A glutamine shared by several binder side chains lay at the centre of the modelled site on the target, a bacterial ArsR family transcriptional regulator. The binder was a 114-residue nanobody. Every structure and every effect on binding described here was computed, not measured.

Target sequence: MDYENAAELLKIMGHPTRLRILMHLKNENKCVKNIWESLSLPQANVSQHLILMKNKGILNSERKGSQICYFLNNKSVMNILKYLEGGSDGLNP

Starting nanobody: QVQLQESGGGLVQAGGSLRLSCAASGSISDDDVVGWYRQAPGKQREFVAISINTFIEYAGSVKGRFTISRDNAKNTVYLQMNSLEPEDTAVYYCNVLIGSVSYWGQGTQVTVSA

Backbone model:
């Protein structure tokens, strides 16, 4: 295991807003536009997390006309999200 | 704790150019997210440009006309606005995400006359 890369991945995933974005992208299983609408969050707040996660290789984007859509294409992240979804309510204190 | 102050706004004719500056009271690194947003009268604040390291994204309406950049030695973020249109008229806000904390400036007015 590459512990530095694994730790960085978990650190970036370790934010409530980023987890909500990632879970939404996982469940949609497609390139998603206007994620902030689906999460009922301001675009400004979501946009900064999206580009951060793109920079870290967790998700990618495509331009569709005047809009940008995002998709999750990281298998490790997909597997971690599946575990968290099935693992517990509240993610273990 | 970090304060952001925009400057460089003003009145310009269509087709003109402006350069906005955003001075931060604290250090900005390449791993910090920087961005510009704008709010026209009666509208919600909208995304204009955002950057981290070598990644840059622009709103479709400004791509090719606007350029975001930064000078970390001066703790300053820039927005070069070329080929301005009346539809670009808005208050422009600087934004920086440092760690998990998002900071906003108070905004600078840009007015583009026909």
């Amino acid at each position: 295991m590459d512990y530095e890369n694994a730790a960085e991945l978990l650190k970036i995933m370790g934010h409530p807003t980023r987890l909500r974005i990632l879970m939404h992208l996982k469940n949609e299983n497609k390139c998603v536009k206007n994620i902030w609408e689906s999460l009922s969050l301001p675009q400004a707040n979501v946009s900064q997390h999206l580009i951060l996660m793109k920079n870290k290789g967790i998700l990618n984007s495509e331009r569709k006309g005047s809009q940008i859509c995002y998709f999750l294409n990281n298998k490790s992240v997909m597997n971690i999200l599946k575990y968290l979804e099935g693992g517990s309510d509240g993610l273990n204190p | 704790q970090v304060q952001l102050q925009e400057s460089g706004g003003g009145l310009v004719q269509a087709g003109g150019s402006l350069r906005l500056s955003c001075a931060a009271s604290g250090s900005i690194s390449d791993d910090d997210v920087v961005g510009w947003y704008r709010q026209a009268p009666g509208k919600q604040r909208e995304f204009v440009a955002i950057s981290i390291n070598t990644f840059i994204e622009y709103a479709g309406s400004v791509k090719g006309r606007f350029t975001i950049s930064r000078d970390n030695a001066k703790n300053t973020v820039y927005l070069q606005m070329n080929s301005l249109e009346p539809e670009d008229t808005a208050v422009y806000y600087c934004n920086v995400l440092i760690g998990s904390v998002s900071y906003w400036g108070q905004g600078t007015q840009v007015t583009v006359s026909a």

Residues are numbered sequentially along each chain. The central glutamine, target Q48, shared a helix with A44, S47, I51, L52, K54 and N55. The nanobody met this helix with CDR1, CDR2, CDR3 and framework residues, while CDR2 also reached the target's strands. Each trial was built on and compared with the best design so far, called the reference.

## Trial 1: F55E+L97H

The F55E+L97H variant was predicted to be a weaker binder than the starting reference. F55 in CDR2 had rested against target I51, K54 and N55, and L97 in CDR3 against Q48. Both swaps made nonpolar contacts polar, but the variant could not be placed reliably, and their effects could not be separated.

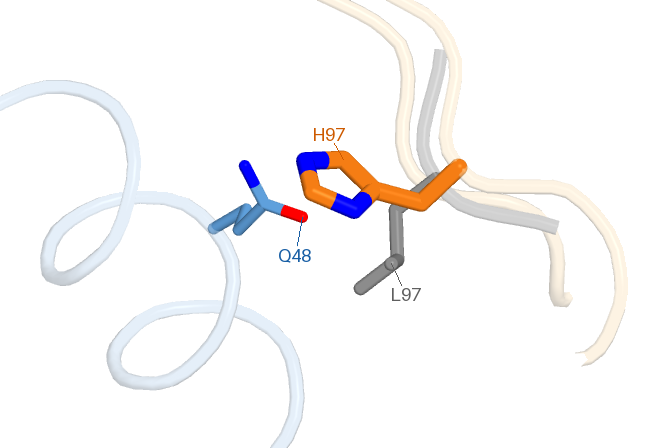
L97H beside target Q48, with the variant laid onto the earlier pose; in all close-ups the old side chain is gray, the new one orange and target residues blue. Each close-up shows one of several predicted models, with close polar atoms joined by dashes; the text counts only contacts that most of the models share.

## Trial 2: S102Y

In the model, S102Y engaged the target less strongly than the reference did. S102 in CDR3 had hydrogen-bonded to target Q48, whereas the variant had no dependable pose. Tyrosine retains a hydroxyl but probably held it too far from the backbone.

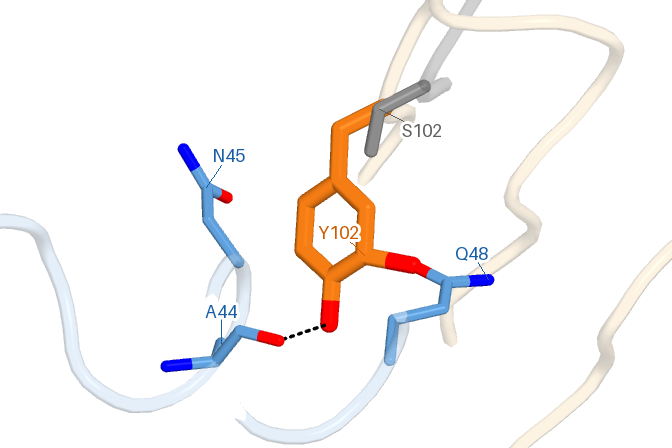
S102Y with target A44, N45 and Q48.

## Trial 3: L97F

L97F produced tighter predicted binding and became the reference. Leucine had touched only target Q48; phenylalanine also reached H49, plausibly because its ring offers a broader face. Elsewhere in CDR3, binder S100 gained a hydrogen bond to target R18.

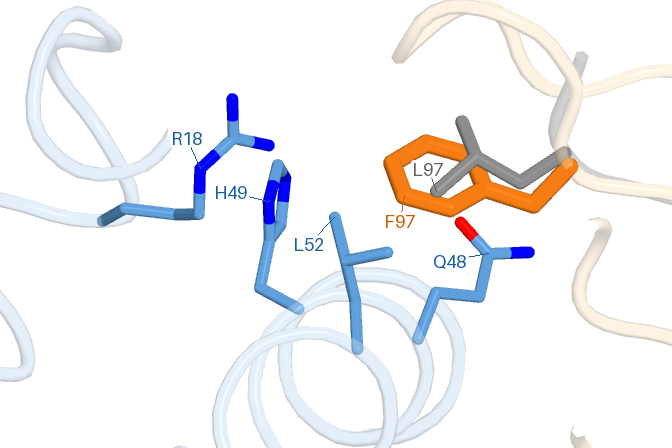
L97F with target R18, Q48, H49 and L52.

## Trial 4: S100V

Set against the reference, S100V was a much weaker binder in the prediction. Valine lacks the hydroxyl with which serine could bond to target R18, and the variant's position on the target was uncertain. A nonpolar group appeared poorly suited to this charged neighbour.

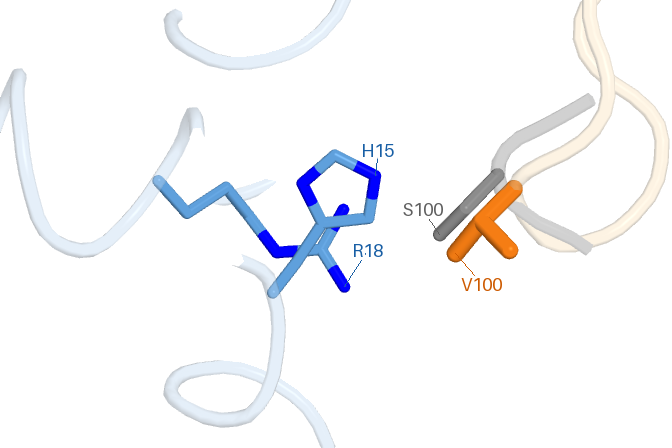
S100V, laid onto the earlier pose, with target H15 and R18.

## Trial 5: I50V

The I50V variant was computed to engage the target far less strongly. I50 in CDR2 had nestled against target S47, Q48 and I51. Valine is only one carbon smaller, yet no reliable arrangement emerged, suggesting that this contact depended on a close fit.

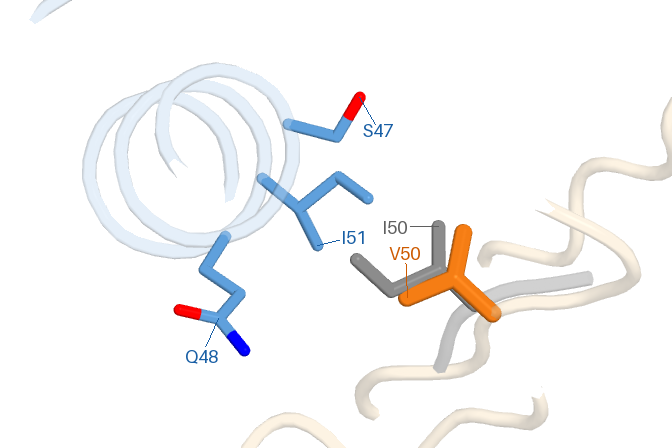
I50V with target S47, Q48 and I51.

## Trial 6: F97Y

F97Y gave much weaker predicted binding. Binder F97 had lain against target Q48 and H49, and the tyrosine variant could not be positioned with certainty. The added hydroxyl may have been awkward to accommodate, although no contacts were available to show why.

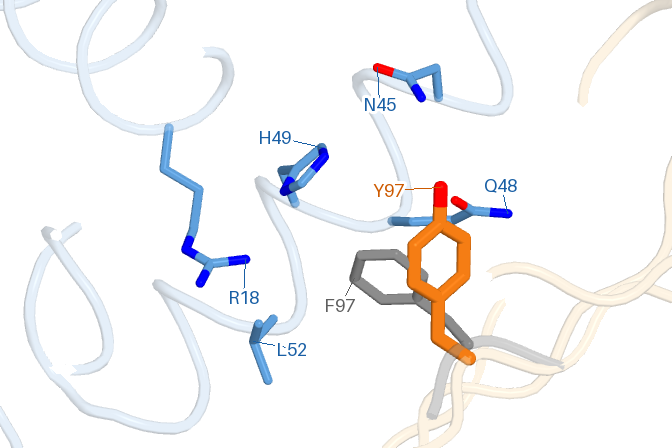
F97Y, laid onto the earlier pose, with target R18, N45, Q48, H49 and L52.

## Trial 7: S100D

The S100D variant was predicted to be a much stronger binder and became the reference, retaining L97F. Serine's hydrogen bond to target R18 gave way to a salt bridge, and aspartate also leaned on target H15. Pairing a carboxylate with arginine's positive charge probably explained the gain.

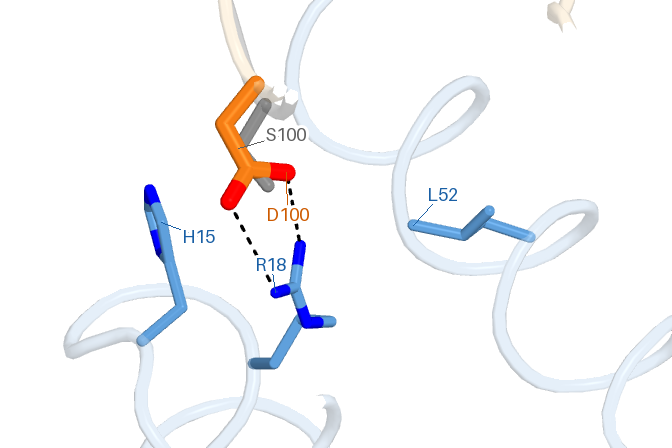
S100D with target H15, R18 and L52.

## Trial 8: I52Y

With I52Y, the modelled binder engaged the target far less strongly. I52 in CDR2 had covered target I51, L52 and N55, a largely aliphatic patch. The variant found no trustworthy pose, perhaps because a long, rigid ring could not fit where isoleucine had.

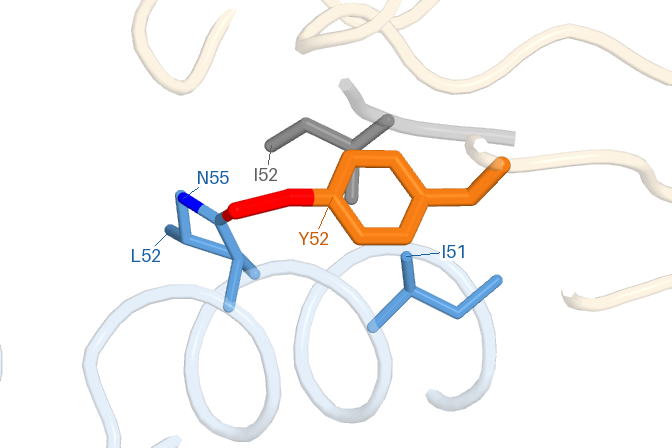
I52Y with target I51, L52 and N55.

## Trial 9: I50T

I50T led to much weaker computed binding. Threonine kept contact with target I51 but lost S47 and Q48. Binder F55 also lost contact with target N55, and binder E57 its hydrogen bond to target S61. As with valine, shortening this side chain seemed to undermine the fit of CDR2.

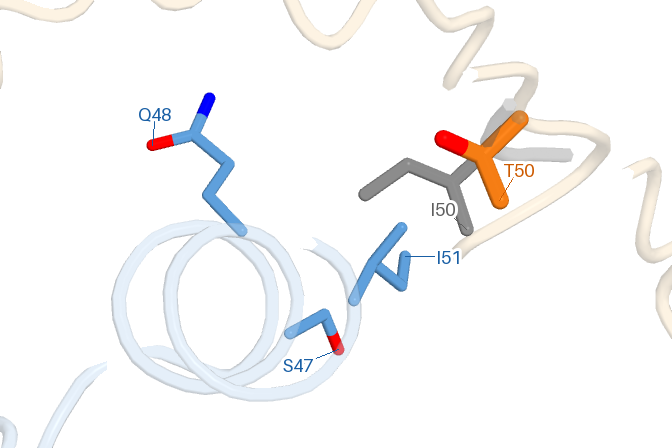
I50T with target S47, Q48 and I51.

## Trial 10: S51A+S102T

The S51A+S102T variant was a stronger predicted binder and became the reference, retaining L97F+S100D. Binder position 51 in CDR2 only grazed target I51, before and after. T102 preserved the hydrogen bond to target Q48 and added packing against it, while binder N95 lost a hydrogen bond to that glutamine. Threonine's extra methyl offered a plausible explanation, but neither swap was tested alone.

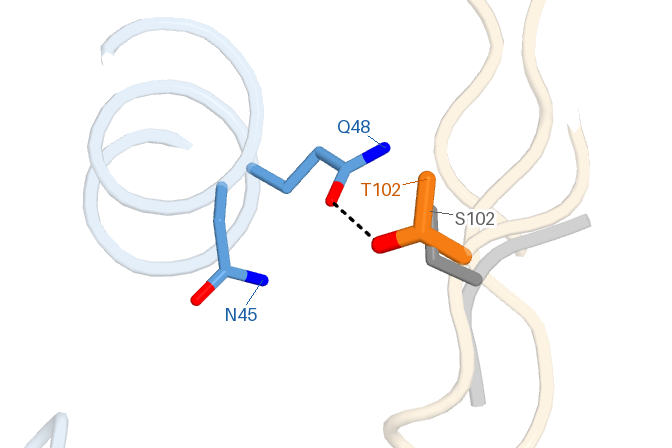
S102T with target N45 and Q48.

## Trial 11: F97Y

Repeated on this newer reference, F97Y was predicted to engage the target less strongly. Tyrosine kept the contacts with target Q48 and H49 and added a hydrogen bond to R18. Binder framework residue F47 gained contact with target Q43, but binder D100 lost its contact with target H15. The hydroxyl may have disturbed the seating of CDR3 by more than its new bond repaid.

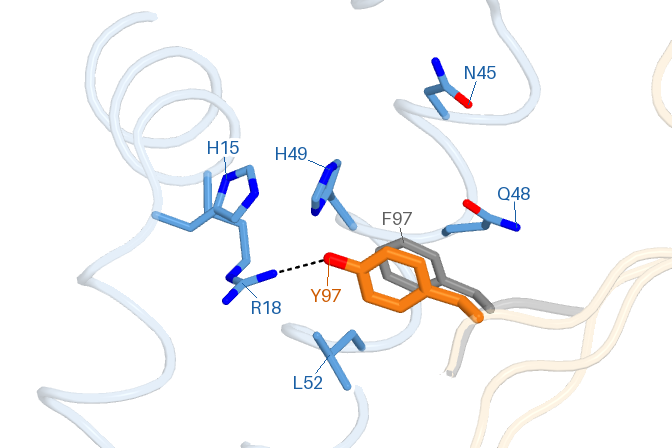
F97Y with target H15, R18, N45, Q48, H49 and L52.

## Trial 12: F97L

Reverting with F97L produced weaker modelled binding. Leucine still touched target Q48 but no longer reached H49. This mirrored trial 3 and supported the inference that the ring's wider coverage mattered.

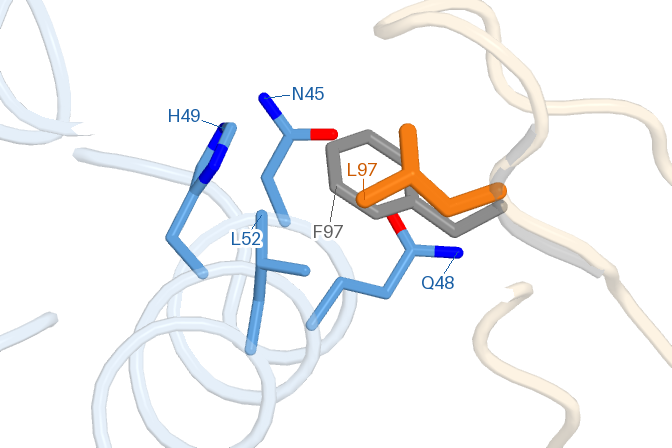
F97L with target N45, Q48, H49 and L52.

## Trial 13: V33M+I50L

The V33M+I50L variant was computed to be a far weaker binder than the reference. V33 in CDR1 and I50 had both pressed against target Q48 and I51, and the variant lacked a credible pose. Both swaps remained hydrophobic, which pointed to a problem of shape, though neither could be singled out.

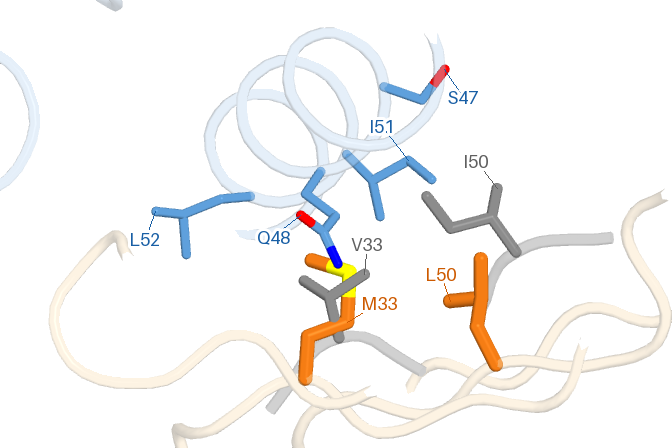
V33M+I50L with target S47, Q48, I51 and L52.

## Trial 14: I52S+T102Q

I52S+T102Q engaged the target much less strongly in the prediction. Serine removed most of the side chain that had covered target I51, L52 and N55, while glutamine put a longer, flexible group where threonine had bonded to Q48. The placement was unresolved, and either swap could have been responsible.

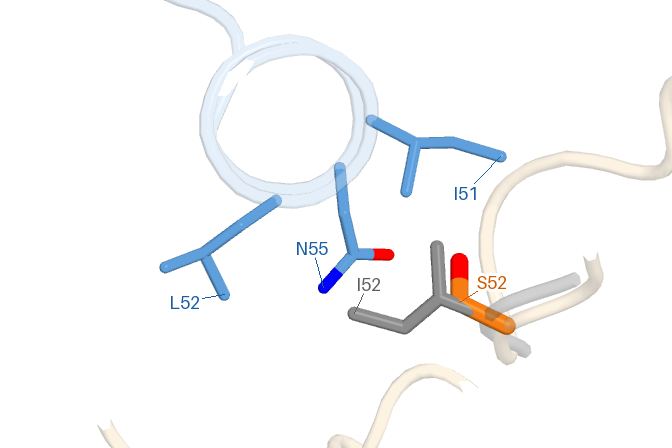
I52S, with the variant laid onto the earlier pose, beside target I51, L52 and N55.

## Trial 15: F55Y+Y58I

F55Y+Y58I left predicted binding essentially unaltered, and the reference was kept. Y55 touched target I51, K54 and N55, as phenylalanine had. Position 58 in CDR2 still hydrogen-bonded to target R63 through the backbone, which likely explained why its side chain could change.

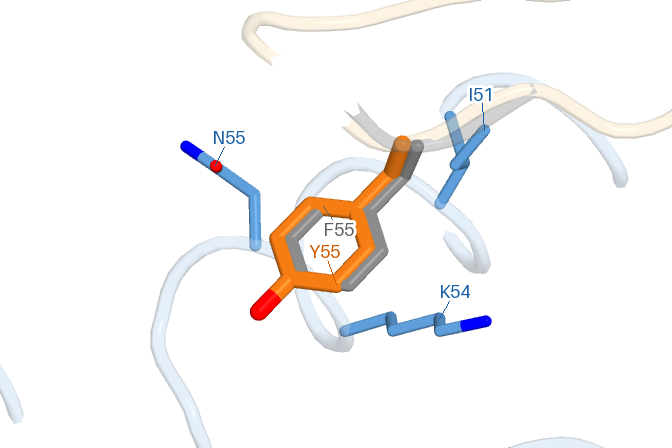
F55Y with target I51, K54 and N55.

## Trial 16: T102L

The T102L variant was a far weaker binder by prediction. Leucine's side chain cannot reproduce threonine's hydrogen bond to target Q48, and no convincing pose was obtained. Together with S102Y, this suggested a need for a small residue bearing a hydroxyl.

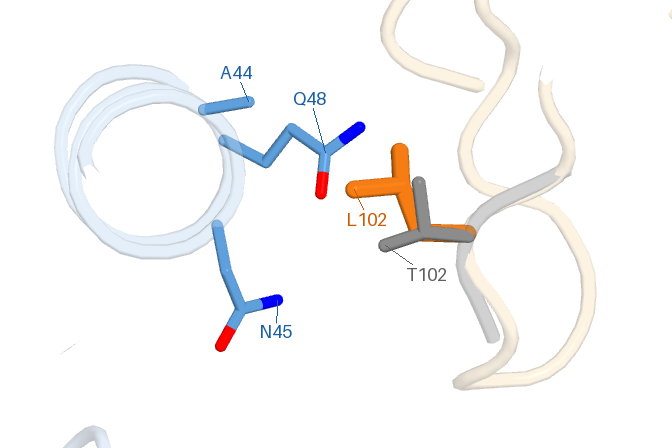
T102L, laid onto the earlier pose, with target A44, N45 and Q48.

## Trial 17: D100G

The D100G variant was expected to engage the target far less strongly than the reference. Glycine removed the side chain that had paired with target R18 and touched H15, and the modelled arrangement became unreliable. Like S100V, it probably suffered from offering arginine no polar side chain.

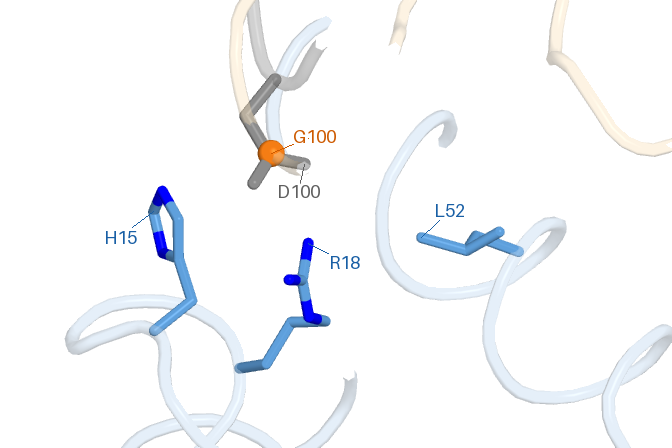
D100G with target H15, R18 and L52.

## Trial 18: F55D

F55D produced about the same predicted binding and was not carried forward. Aspartate retained contact with target I51, K54 and N55, adding a salt bridge to K54 and a hydrogen bond to N55. Binder D31 also gained a salt bridge to target K56. These additions may only have offset the loss of the ring and the cost of shedding water from charged groups.

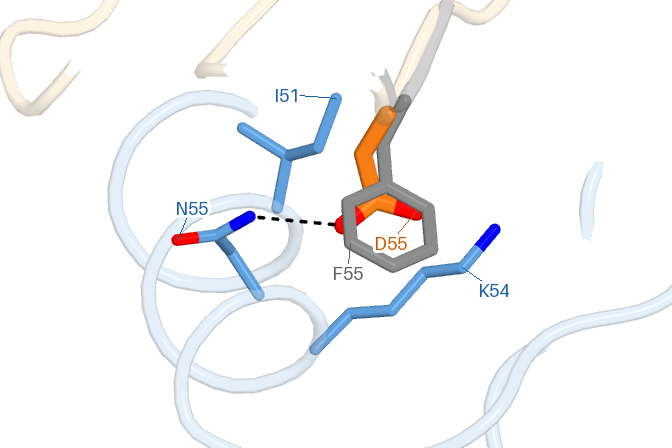
F55D with target I51, K54 and N55.

## Final design

The best design was that of trial 10, carrying S51A+L97F+S100D+S102T. It was predicted to bind much more strongly than the starting nanobody, and its interface was modelled with confidence.

Final nanobody: QVQLQESGGGLVQAGGSLRLSCAASGSISDDDVVGWYRQAPGKQREFVAIAINTFIEYAGSVKGRFTISRDNAKNTVYLQMNSLEPEDTAVYYCNVFIGDVTYWGQGTQVTVSA

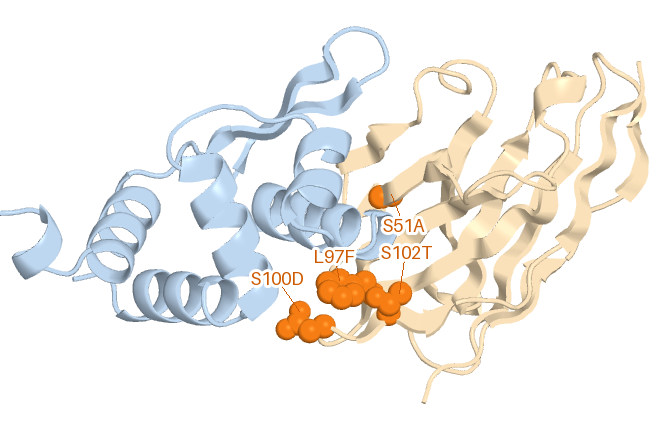
The final complex, with the target pale blue, the binder pale orange and side chains that differ from the start as orange spheres.

## Requirements of the site

In CDR3, the predictions favored an acidic residue at 100 facing target R18 and H15, phenylalanine at 97 across Q48 and H49, and a small hydroxyl-bearing residue at 102 bonded to Q48. In CDR2, they favored keeping isoleucine at 50 and 52, against the helix around target I51.

Binder V33 completed that packing but was never varied alone. Binder Y37 and W104 on target A44, N53 on target N55, and E57 on target K54, S61, R63 and I68 contributed untested contacts. Binder position 55 tolerated aspartate, and a paired swap at 55 and 58 was also neutral.

The predictions argued against shortening binder I50, placing tyrosine at 52 or 97, returning 97 to leucine, using bulky residues at 102, or leaving target R18 without a polar partner at 100. Overall, they favored closely fitted side chains along the helix and a complementary charge at R18, since extra polar bonds elsewhere did not by themselves bring a gain.